# An antibody Fv against L-ectoine synthase

The target was L-ectoine synthase from Gammaproteobacteria: MTLLLLSAAISAAPINLEQMVAPSDLDNIKVVPLTSNQDASQFLIYVKKSVPLHIHKEHSEMVYIVDGEGQMQLGDKTFTIKKGDFVKIDENTPHGVKVTSSQPLKVLSTQTPEYFGKDKHRVDNHE

The starting Fv, numbered sequentially along each chain: VH: DVKLVESGGGLVKLGGSLKLSCAASGFTFSSFAMSWVRQTPEKRLELVATISSSGRTTYHPDTMKGRFTISRDNAKNTLYLQMSSLKSEDTALYYCARIDYSQYFGMDYWGQGTTLTVSS VL: DVVMTQTPLSLPVSLGDPASISCRSSQSLNNSDTYSVLHWYLQKPGQSPKLLIYKASNRISGVPDKFSGSGSGTDFTLKISRVEAEDQGVYFCSQYRGMDITFGGGTKLEIK

This is the structural model for those sequences.
Amino acid sequence: MTLLLLSAAISAAPINLEQMVAPSDLDNIKVVPLTSNQDASQFLIYVKKSVPLHIHKEHSEMVYIVDGEGQMQLGDKTFTIKKGDFVKIDENTPHGVKVTSSQPLKVLSTQTPEYFGKDKHRVDNHE
Amino acid sequence: DVKLVESGGGLVKLGGSLKLSCAASGFTFSSFAMSWVRQTPEKRLELVATISSSGRTTYHPDTMKGRFTISRDNAKNTLYLQMSSLKSEDTALYYCARIDYSQYFGMDYWGQGTTLTVSS
Amino acid sequence: DVVMTQTPLSLPVSLGDPASISCRSSQSLNNSDTYSVLHWYLQKPGQSPKLLIYKASNRISGVPDKFSGSGSGTDFTLKISRVEAEDQGVYFCSQYRGMDITFGGGTKLEIK
């Protein structure tokens, strides 16, 4: 019998997203990085007021609403998002949010592929 | 045991070129982003470049763009810095650093550094 | 571009006394739509920098609890409750914004 001693790297303990608290001096948007590799990046995002309409040219995004409520624009549609909701946002799809709850919107965001914070392109809706 | 060993530093004339290397061992090199950070004679730290784990994405501060190029060979566990058009302000100790994106989002291991001196 | 301003640049401290180091960011970390994090590094004499505090307030494993990081937004503080000889060196704050990394000017802590 071969005794294999595995020297595992210490993995991060579970992160309880419900227990994470927004900064007390939050003005609008805070992006908290959770993990990232070549396949995907994951963030916890707090939004106090709004996320302006924008697209991602090279990333798709999946969001899960951990807390709060808002009005989301996704392409040509507008709908309420609330705790427990899941939304997929394909590349080049305009999206934005207006927060409607008293507490900040708290969102688990997954970007694919790996995201370094530089694929957010504002959409000019001047008409 | 994580180990990062820089090499290729030395004395170079103004306008010259030099390629630095960093040999990595003790971890899965292809799973980590990497950076070059330099320490000036005044002991300030400055980012030179960052590269993603796959090598597909790089970042150079504006002051480094066009003169310095970060690259990696994941099959050889080696990080590189190609430097050209060297100036006196490029004289520094150049560190290779590993970036952890699983927990810290920061440089958790640094090499010993290799010294570049740019002379007139 | 982000500027990180550290004060003081030189910090002579009597053995056993507390120390406090300030780091100020020109842009808030709480109101960025790109991810950003604040770290503290210690460079002991003749050594490479080592990560001490990550994400403003979290100690790296093995770092004594006499080191504490705090702050948010633009203003961050590193405190050492009781300075010992092995705490001497240069302390750097740094900010990661995606793939960009910006450092403070450093604070040299010495026993006087």

None of the structures or effects described here was measured; all are model-based predictions.

## The light and heavy loops

With light A56V in place, the binder was predicted to bind the target more readily. Neither alanine nor valine at this CDR-L2 position made steady contact with the target. Elsewhere, light D33 stopped packing against target K120, and light S36 lost its backbone hydrogen bond to target K30. The contacts therefore did not explain the gain. This mutant became the working design.

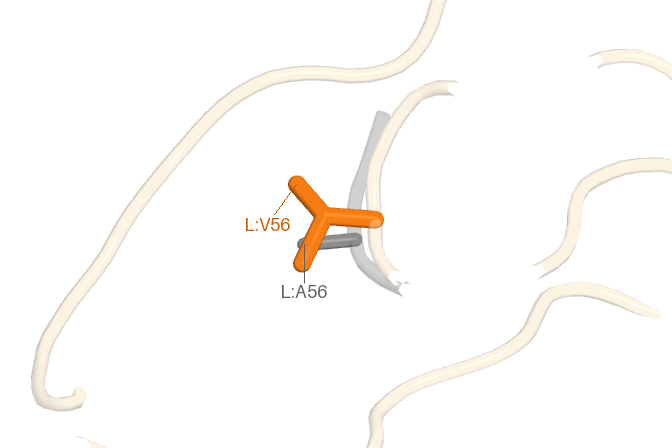
Light A56V, with the old side chain gray and the new one orange; target residues, blue in these close-ups, are too distant to appear. The close-ups each come from a single predicted structure, whose polar contacts are dashed; the text goes by what most predictions agree on, which may be fewer bonds.

The mutant with heavy S53G, light L29F and light M99Y underperformed the working design by a wide predicted margin. Heavy S53 in CDR-H2 had only grazed target Q38 and E114, and glycine made no lasting contact. Light F29 in CDR-L1 kept the backbone hydrogen bond to target K30, and light Y99 in CDR-L3 rested on target F116 as methionine had. Light Y35, however, lost its hold on F116. Bulkier aromatics may have crowded the light loops, but no single substitution could be blamed, and none was kept.

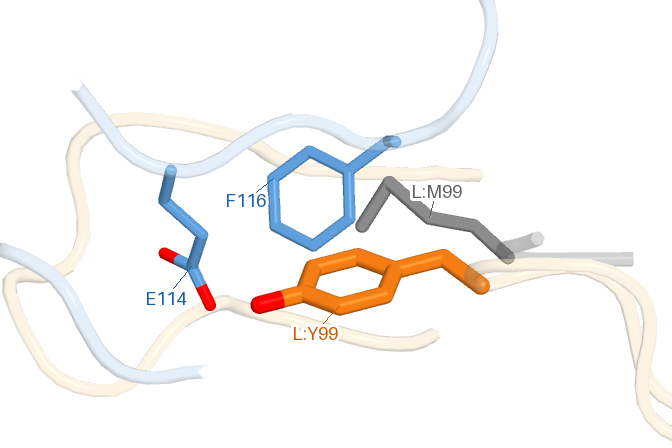
Light M99Y beside target E114 and F116.

## CDR-H3 and its neighbors at target S36 and F116

When heavy R56K and Y101R were engineered in, the target was expected to find the binder a far tighter partner. Heavy R56 in CDR-H2 had brushed target Q38, whereas lysine had no steady contact. In CDR-H3, heavy Y101 had packed against target S36 and F116, with a backbone-to-backbone hydrogen bond to S36. Arginine preserved all of this and added a further hydrogen bond to S36, one to the backbone of target Y115, and a salt bridge to target E114.

That chemistry suited the site, since arginine has a long stem for packing and a charged tip rich in hydrogen-bond donors. It was the likelier source of the gain, although the pair was not separated. Light S36 also regained its bond to target K30, while light N31 lost one to the backbone of target D27. Both substitutions entered the working design.

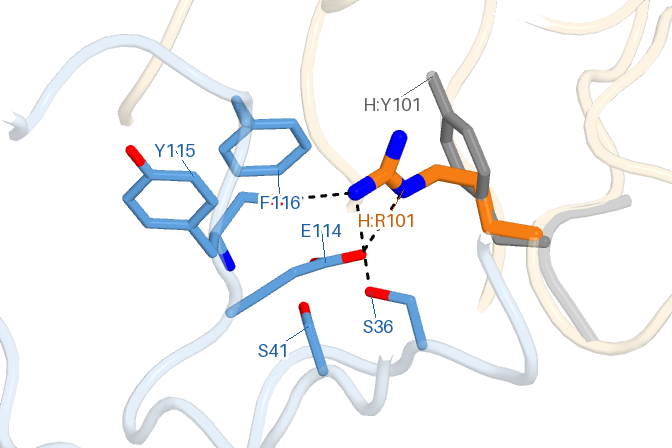
Heavy Y101R among target S36, S41, E114, Y115 and F116.

Carrying heavy R101P and light N31T, the binder was predicted to bind much less readily. No reliable pose emerged, so the new contacts were unknown. Proline has neither arginine's charged tip nor a backbone NH, and could plausibly have disrupted the bonding around target S36. Light N31 in CDR-L1 had lain against target D27, and its replacement may also have mattered. The mutant was dropped.

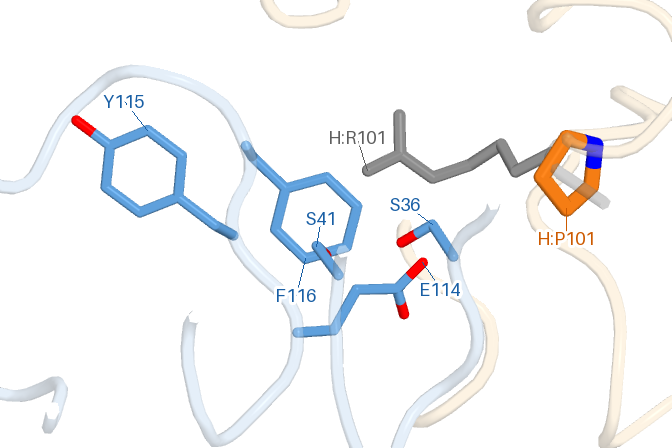
Heavy R101P, overlaid on the earlier design's pose, near target S36, E114, Y115 and F116.

The binder with heavy S52P, heavy R101K and light D33R fell far below the working design in the predictions. It too could not be placed with confidence. Heavy S52 in CDR-H2 had packed against target F116, and light D33 had formed a salt bridge with target K120, where arginine would bring like charges together. Lysine at heavy 101 kept the charge but offered fewer hydrogen-bonding options. Any of these could have contributed, and all were left behind.

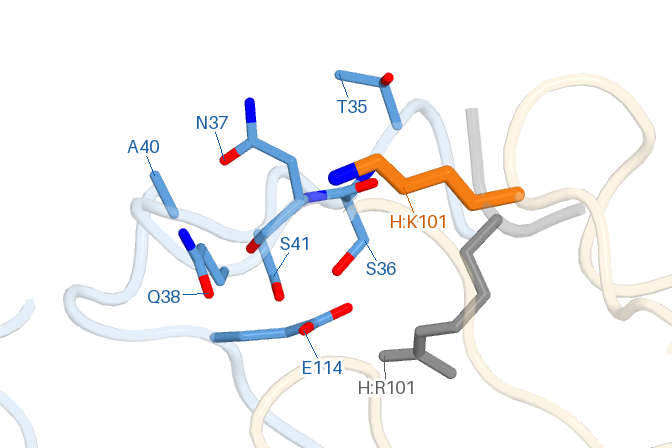
Heavy R101K, overlaid on the earlier design's pose, near target S36, Q38, S41 and E114.

## Around the target strand from P33 to S36

Given heavy S54Y, T57S and F105G, the binder was modelled as a far looser partner. Heavy F105 in CDR-H3 had lain across target P33, L34, T35 and S36, and glycine gave up that whole surface. In CDR-H2, heavy S57 lost threonine's packing against target F116, while heavy Y54 turned a glancing contact with target Q38 into packing.

Light K55 and S36 lost their hydrogen bonds to target P33 and K30, respectively. New contacts from heavy S53 to target E114, and from light N31 to target D25 and L26, evidently did not compensate. The working design stayed as it was.

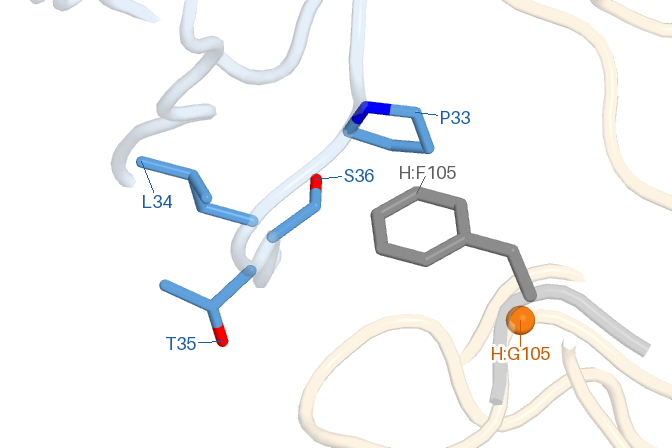
Heavy F105G beside target P33, L34, T35 and S36.

With heavy F105L alone, the binder was predicted to bind less readily. Leucine made no steady contact, and neighboring heavy Y104 moved onto target P33, L34 and T35. The same hydrogen bonds from light K55 and S36 disappeared. Hydrophobicity alone seemed insufficient here: a flat ring apparently covered the strand better than a branched chain. Phenylalanine was retained.

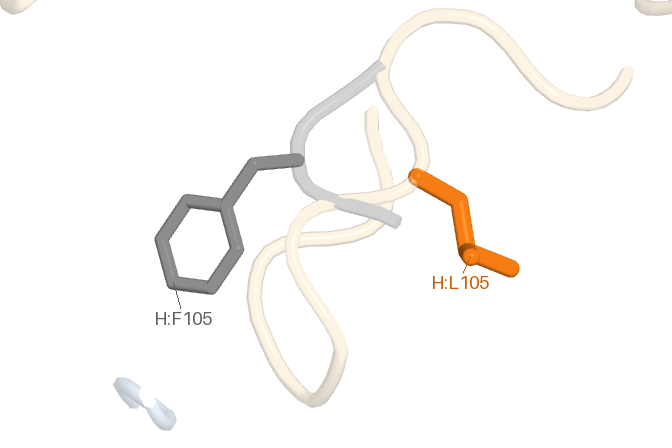
Heavy F105L, with the old binder overlaid on the new pose and no target residue near enough to draw.

The mutant with heavy S52I and Q103L was computed to perform far worse than the working design. Its pose was too uncertain for contacts to be read. Heavy Q103 in CDR-H3 had only skimmed target A12 and L34, whereas heavy S52 had sat against target F116. Isoleucine may have been too bulky there, but serine was never replaced on its own. Neither substitution was kept.

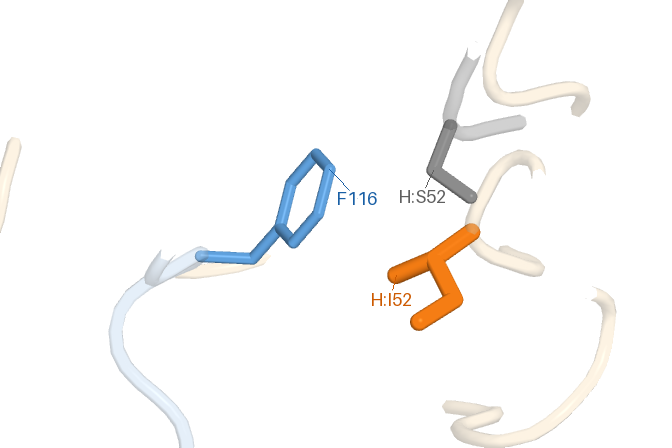
Heavy S52I beside target F116.

When heavy R101Q, heavy F105V and light N30K went in together, the expected result was a much looser partner. Heavy Q101 kept the backbone bond to target S36 and the packing against S36 and F116, but lost arginine's salt bridge and additional hydrogen bonds. Heavy V105 lost contact with the strand. Light N30 had packed against target P23 and hydrogen-bonded to target D25, while lysine merely rested against D25, forming no salt bridge.

Heavy A33 and S53 gained contacts with target F116 and E114, respectively, but heavy T57, light Y35 and light S36 each lost some. The damage could not be apportioned, and the mutant was set aside.

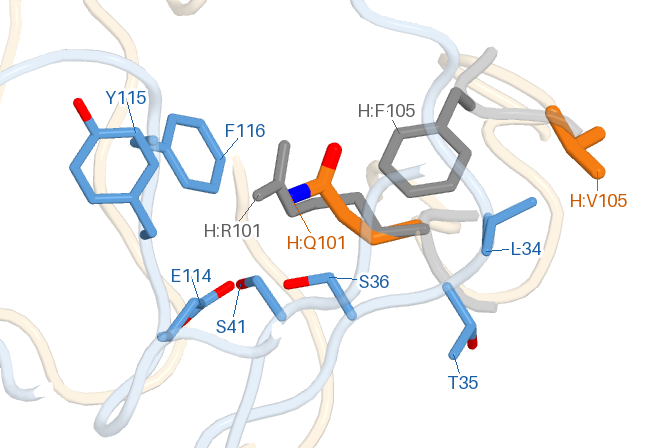
Heavy R101Q and F105V near target L34, T35, S36, E114, Y115 and F116.

## CDR-L1 and the heavy loops along the target surface

Carrying light N31H, the binder was predicted to bind about as before. Asparagine had packed against target D27, whereas histidine only brushed target I29, K30 and V31. Light S32 lost its backbone bond to target I29, and light T34 gained packing against target G117. These changes may have roughly cancelled. The working design kept asparagine.

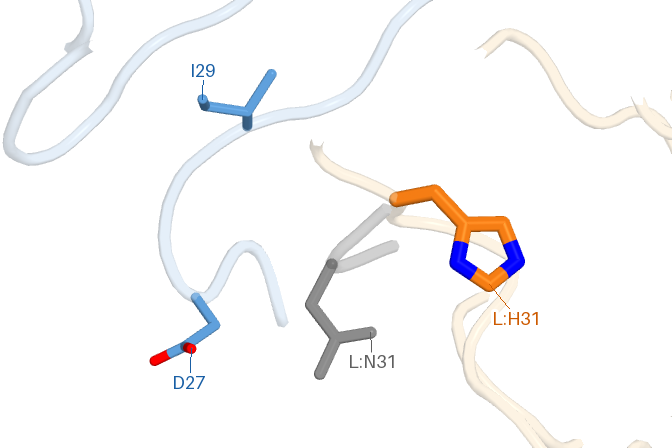
Light N31H near target D27 and I29.

The binder with heavy S102T and F105L underperformed the working design in the predictions. Threonine preserved serine's backbone hydrogen bond to target T35, as might be expected of a bond made by the main chain. The pose shifted, and heavy L105 left the strand to pack against target I10. Once again heavy Y104 moved onto the strand and light K55 and S36 lost their bonds. The result resembled F105L alone, and the pair was dropped.

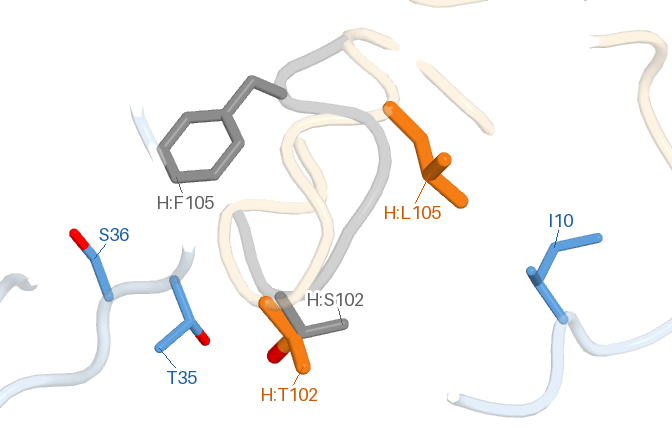
Heavy F105L and S102T near target I10, T35 and S36, with the old binder overlaid on the new pose.

With heavy A33V, heavy T58I and light T34L engineered in, the target was expected to find the binder a tighter partner. Heavy A33 in CDR-H1 had made no steady contact, but valine reached target F116. Heavy T58 in CDR-H2 had also lacked a partner; isoleucine formed a backbone hydrogen bond to target K118, and heavy T57 now packed against that lysine. Light T34 had grazed target V31 and G117, whereas leucine settled onto G117.

Although light Y35 lost contact with target F116, the added nonpolar bulk appeared to fit this target loop more closely. The credit belonged to the group, and all three joined the working design.

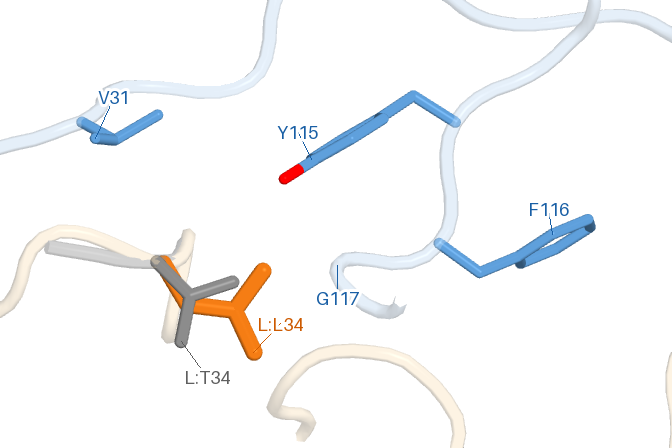
Light T34L near target V31, Y115, F116 and G117.

Given heavy S53Y and light N31T, the binder was predicted to bind far less readily. Where serine had made only light contact, heavy Y53 packed against target N37, Q38 and E114 and hydrogen-bonded to E114. In the current working design, however, light N31 bonded to the backbone of target D25, D27 and N28, and threonine kept only the packing against D27. Heavy T57 and I58 also let go of target K118, and light S32 lost its bond to target I29. A local gain seemed to be outweighed by losses elsewhere, and both substitutions were discarded.

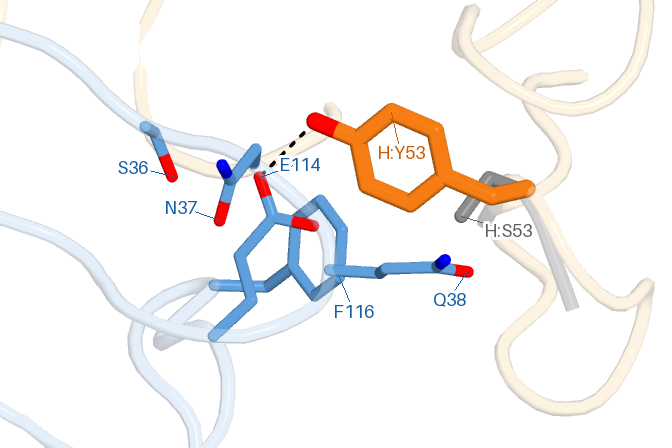
Heavy S53Y among target S36, N37, Q38, E114 and F116.

## Heavy 101, heavy 105 and their surroundings

The mutant with heavy R101V fell far short of the working design in predicted binding. Valine kept the backbone bond and packing at target S36, but no longer reached target E114, Y115 or F116. Heavy T57 lost target K118, while light Y35 regained target F116. This lone substitution suggested that arginine's reach and polar tip mattered well beyond the backbone bond. Arginine stayed.

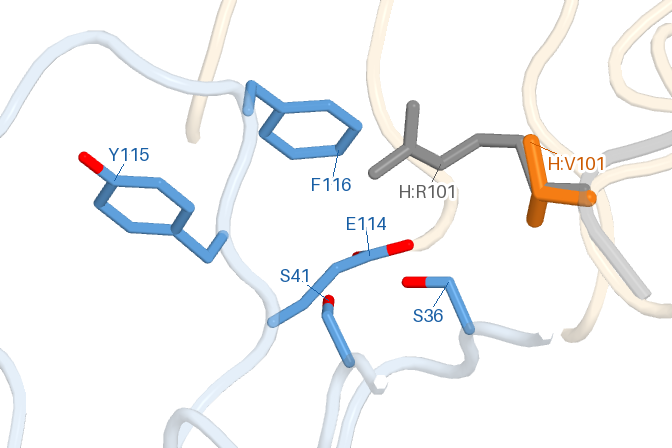
Heavy R101V near target S36, S41, E114, Y115 and F116.

With heavy F105H, the binder was modelled as a much looser partner. Histidine packed only against target P33, giving up L34, T35 and S36. Again heavy T57 lost target K118 and light Y35 regained target F116. A smaller, more polar ring apparently could not cover the strand as phenylalanine had, and it was not adopted.

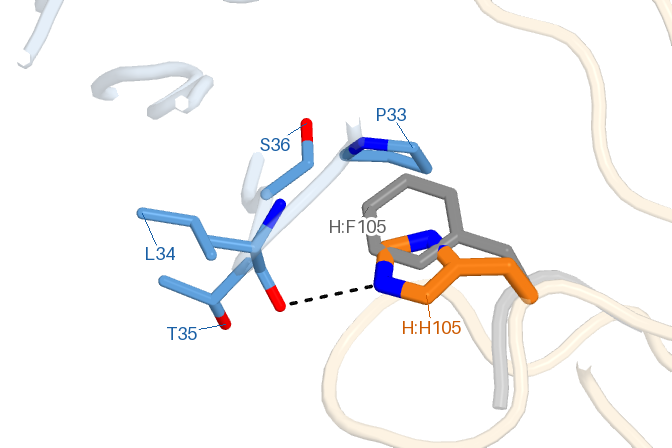
Heavy F105H beside target P33, L34, T35 and S36.

Carrying heavy F105Y and light Y35F, the binder was predicted to bind less readily. Heavy Y105 held target P33 and T35 but lost L34 and S36. Light F35 packed against target V31, P33 and F43 just as tyrosine had. The added hydroxyl at heavy 105 may have displaced the ring, though a cost from removing the light-chain hydroxyl could not be excluded. The working design was unchanged.

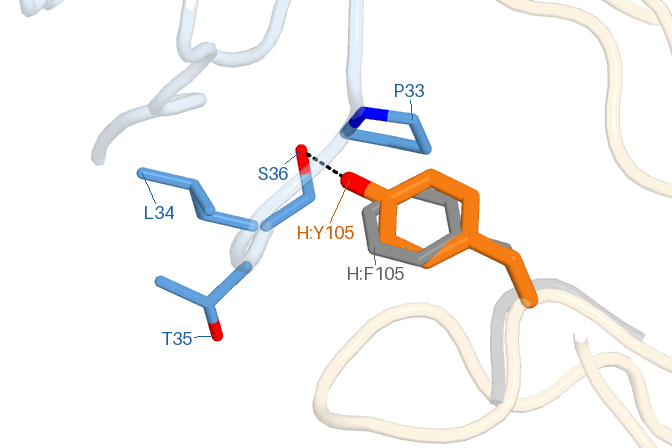
Heavy F105Y beside target P33, L34, T35 and S36.

## The whole interface

The best design combined heavy A33V, R56K, T58I and Y101R with light T34L and A56V. It was predicted to bind far better than the starting Fv, with a confidently modelled interface.

Its sequence was: VH: DVKLVESGGGLVKLGGSLKLSCAASGFTFSSFVMSWVRQTPEKRLELVATISSSGKTIYHPDTMKGRFTISRDNAKNTLYLQMSSLKSEDTALYYCARIDRSQYFGMDYWGQGTTLTVSS VL: DVVMTQTPLSLPVSLGDPASISCRSSQSLNNSDLYSVLHWYLQKPGQSPKLLIYKVSNRISGVPDKFSGSGSGTDFTLKISRVEAEDQGVYFCSQYRGMDITFGGGTKLEIK

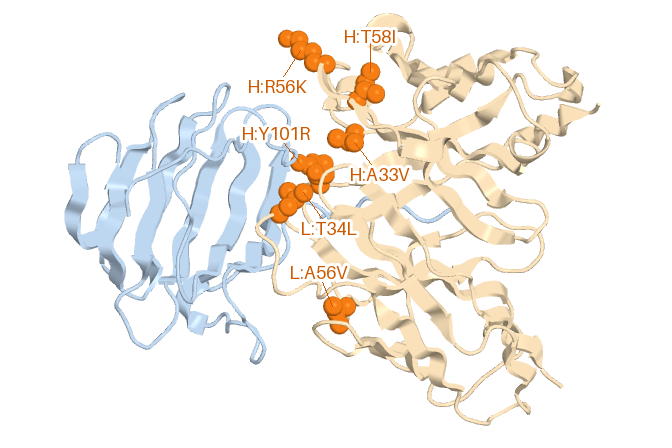
The final complex, with the target pale blue, the binder pale orange and the side chains that differ from the start shown as orange spheres.

The predictions favored arginine at heavy 101, reaching target S36, E114, Y115 and F116, and phenylalanine at heavy 105, covering the strand from target P33 to S36. Single substitutions supported both choices. As a group, nonpolar residues at heavy 33, heavy 58 and light 34 suited the target loop from F116 to K118. Valine was favored at light 56 for reasons the contacts did not reveal.

Support in the model came from light N30 and N31 bonding to the target loop around D25, light D33 pairing with target K120, and light K55 bonding to the backbone of target P33. An aromatic ring at light 35 covered target V31, P33 and F43, while heavy S52, heavy T57 and light M99 flanked target F116.

The predictions argued against shortening or neutralizing heavy 101, and against a smaller or more polar side chain at heavy 105. More tentatively, because these appeared only in combinations, they discouraged proline or bulk at heavy 52, threonine at light 31, charge reversal at light 33, and large additions that gained local contacts while loosening the rest of the interface.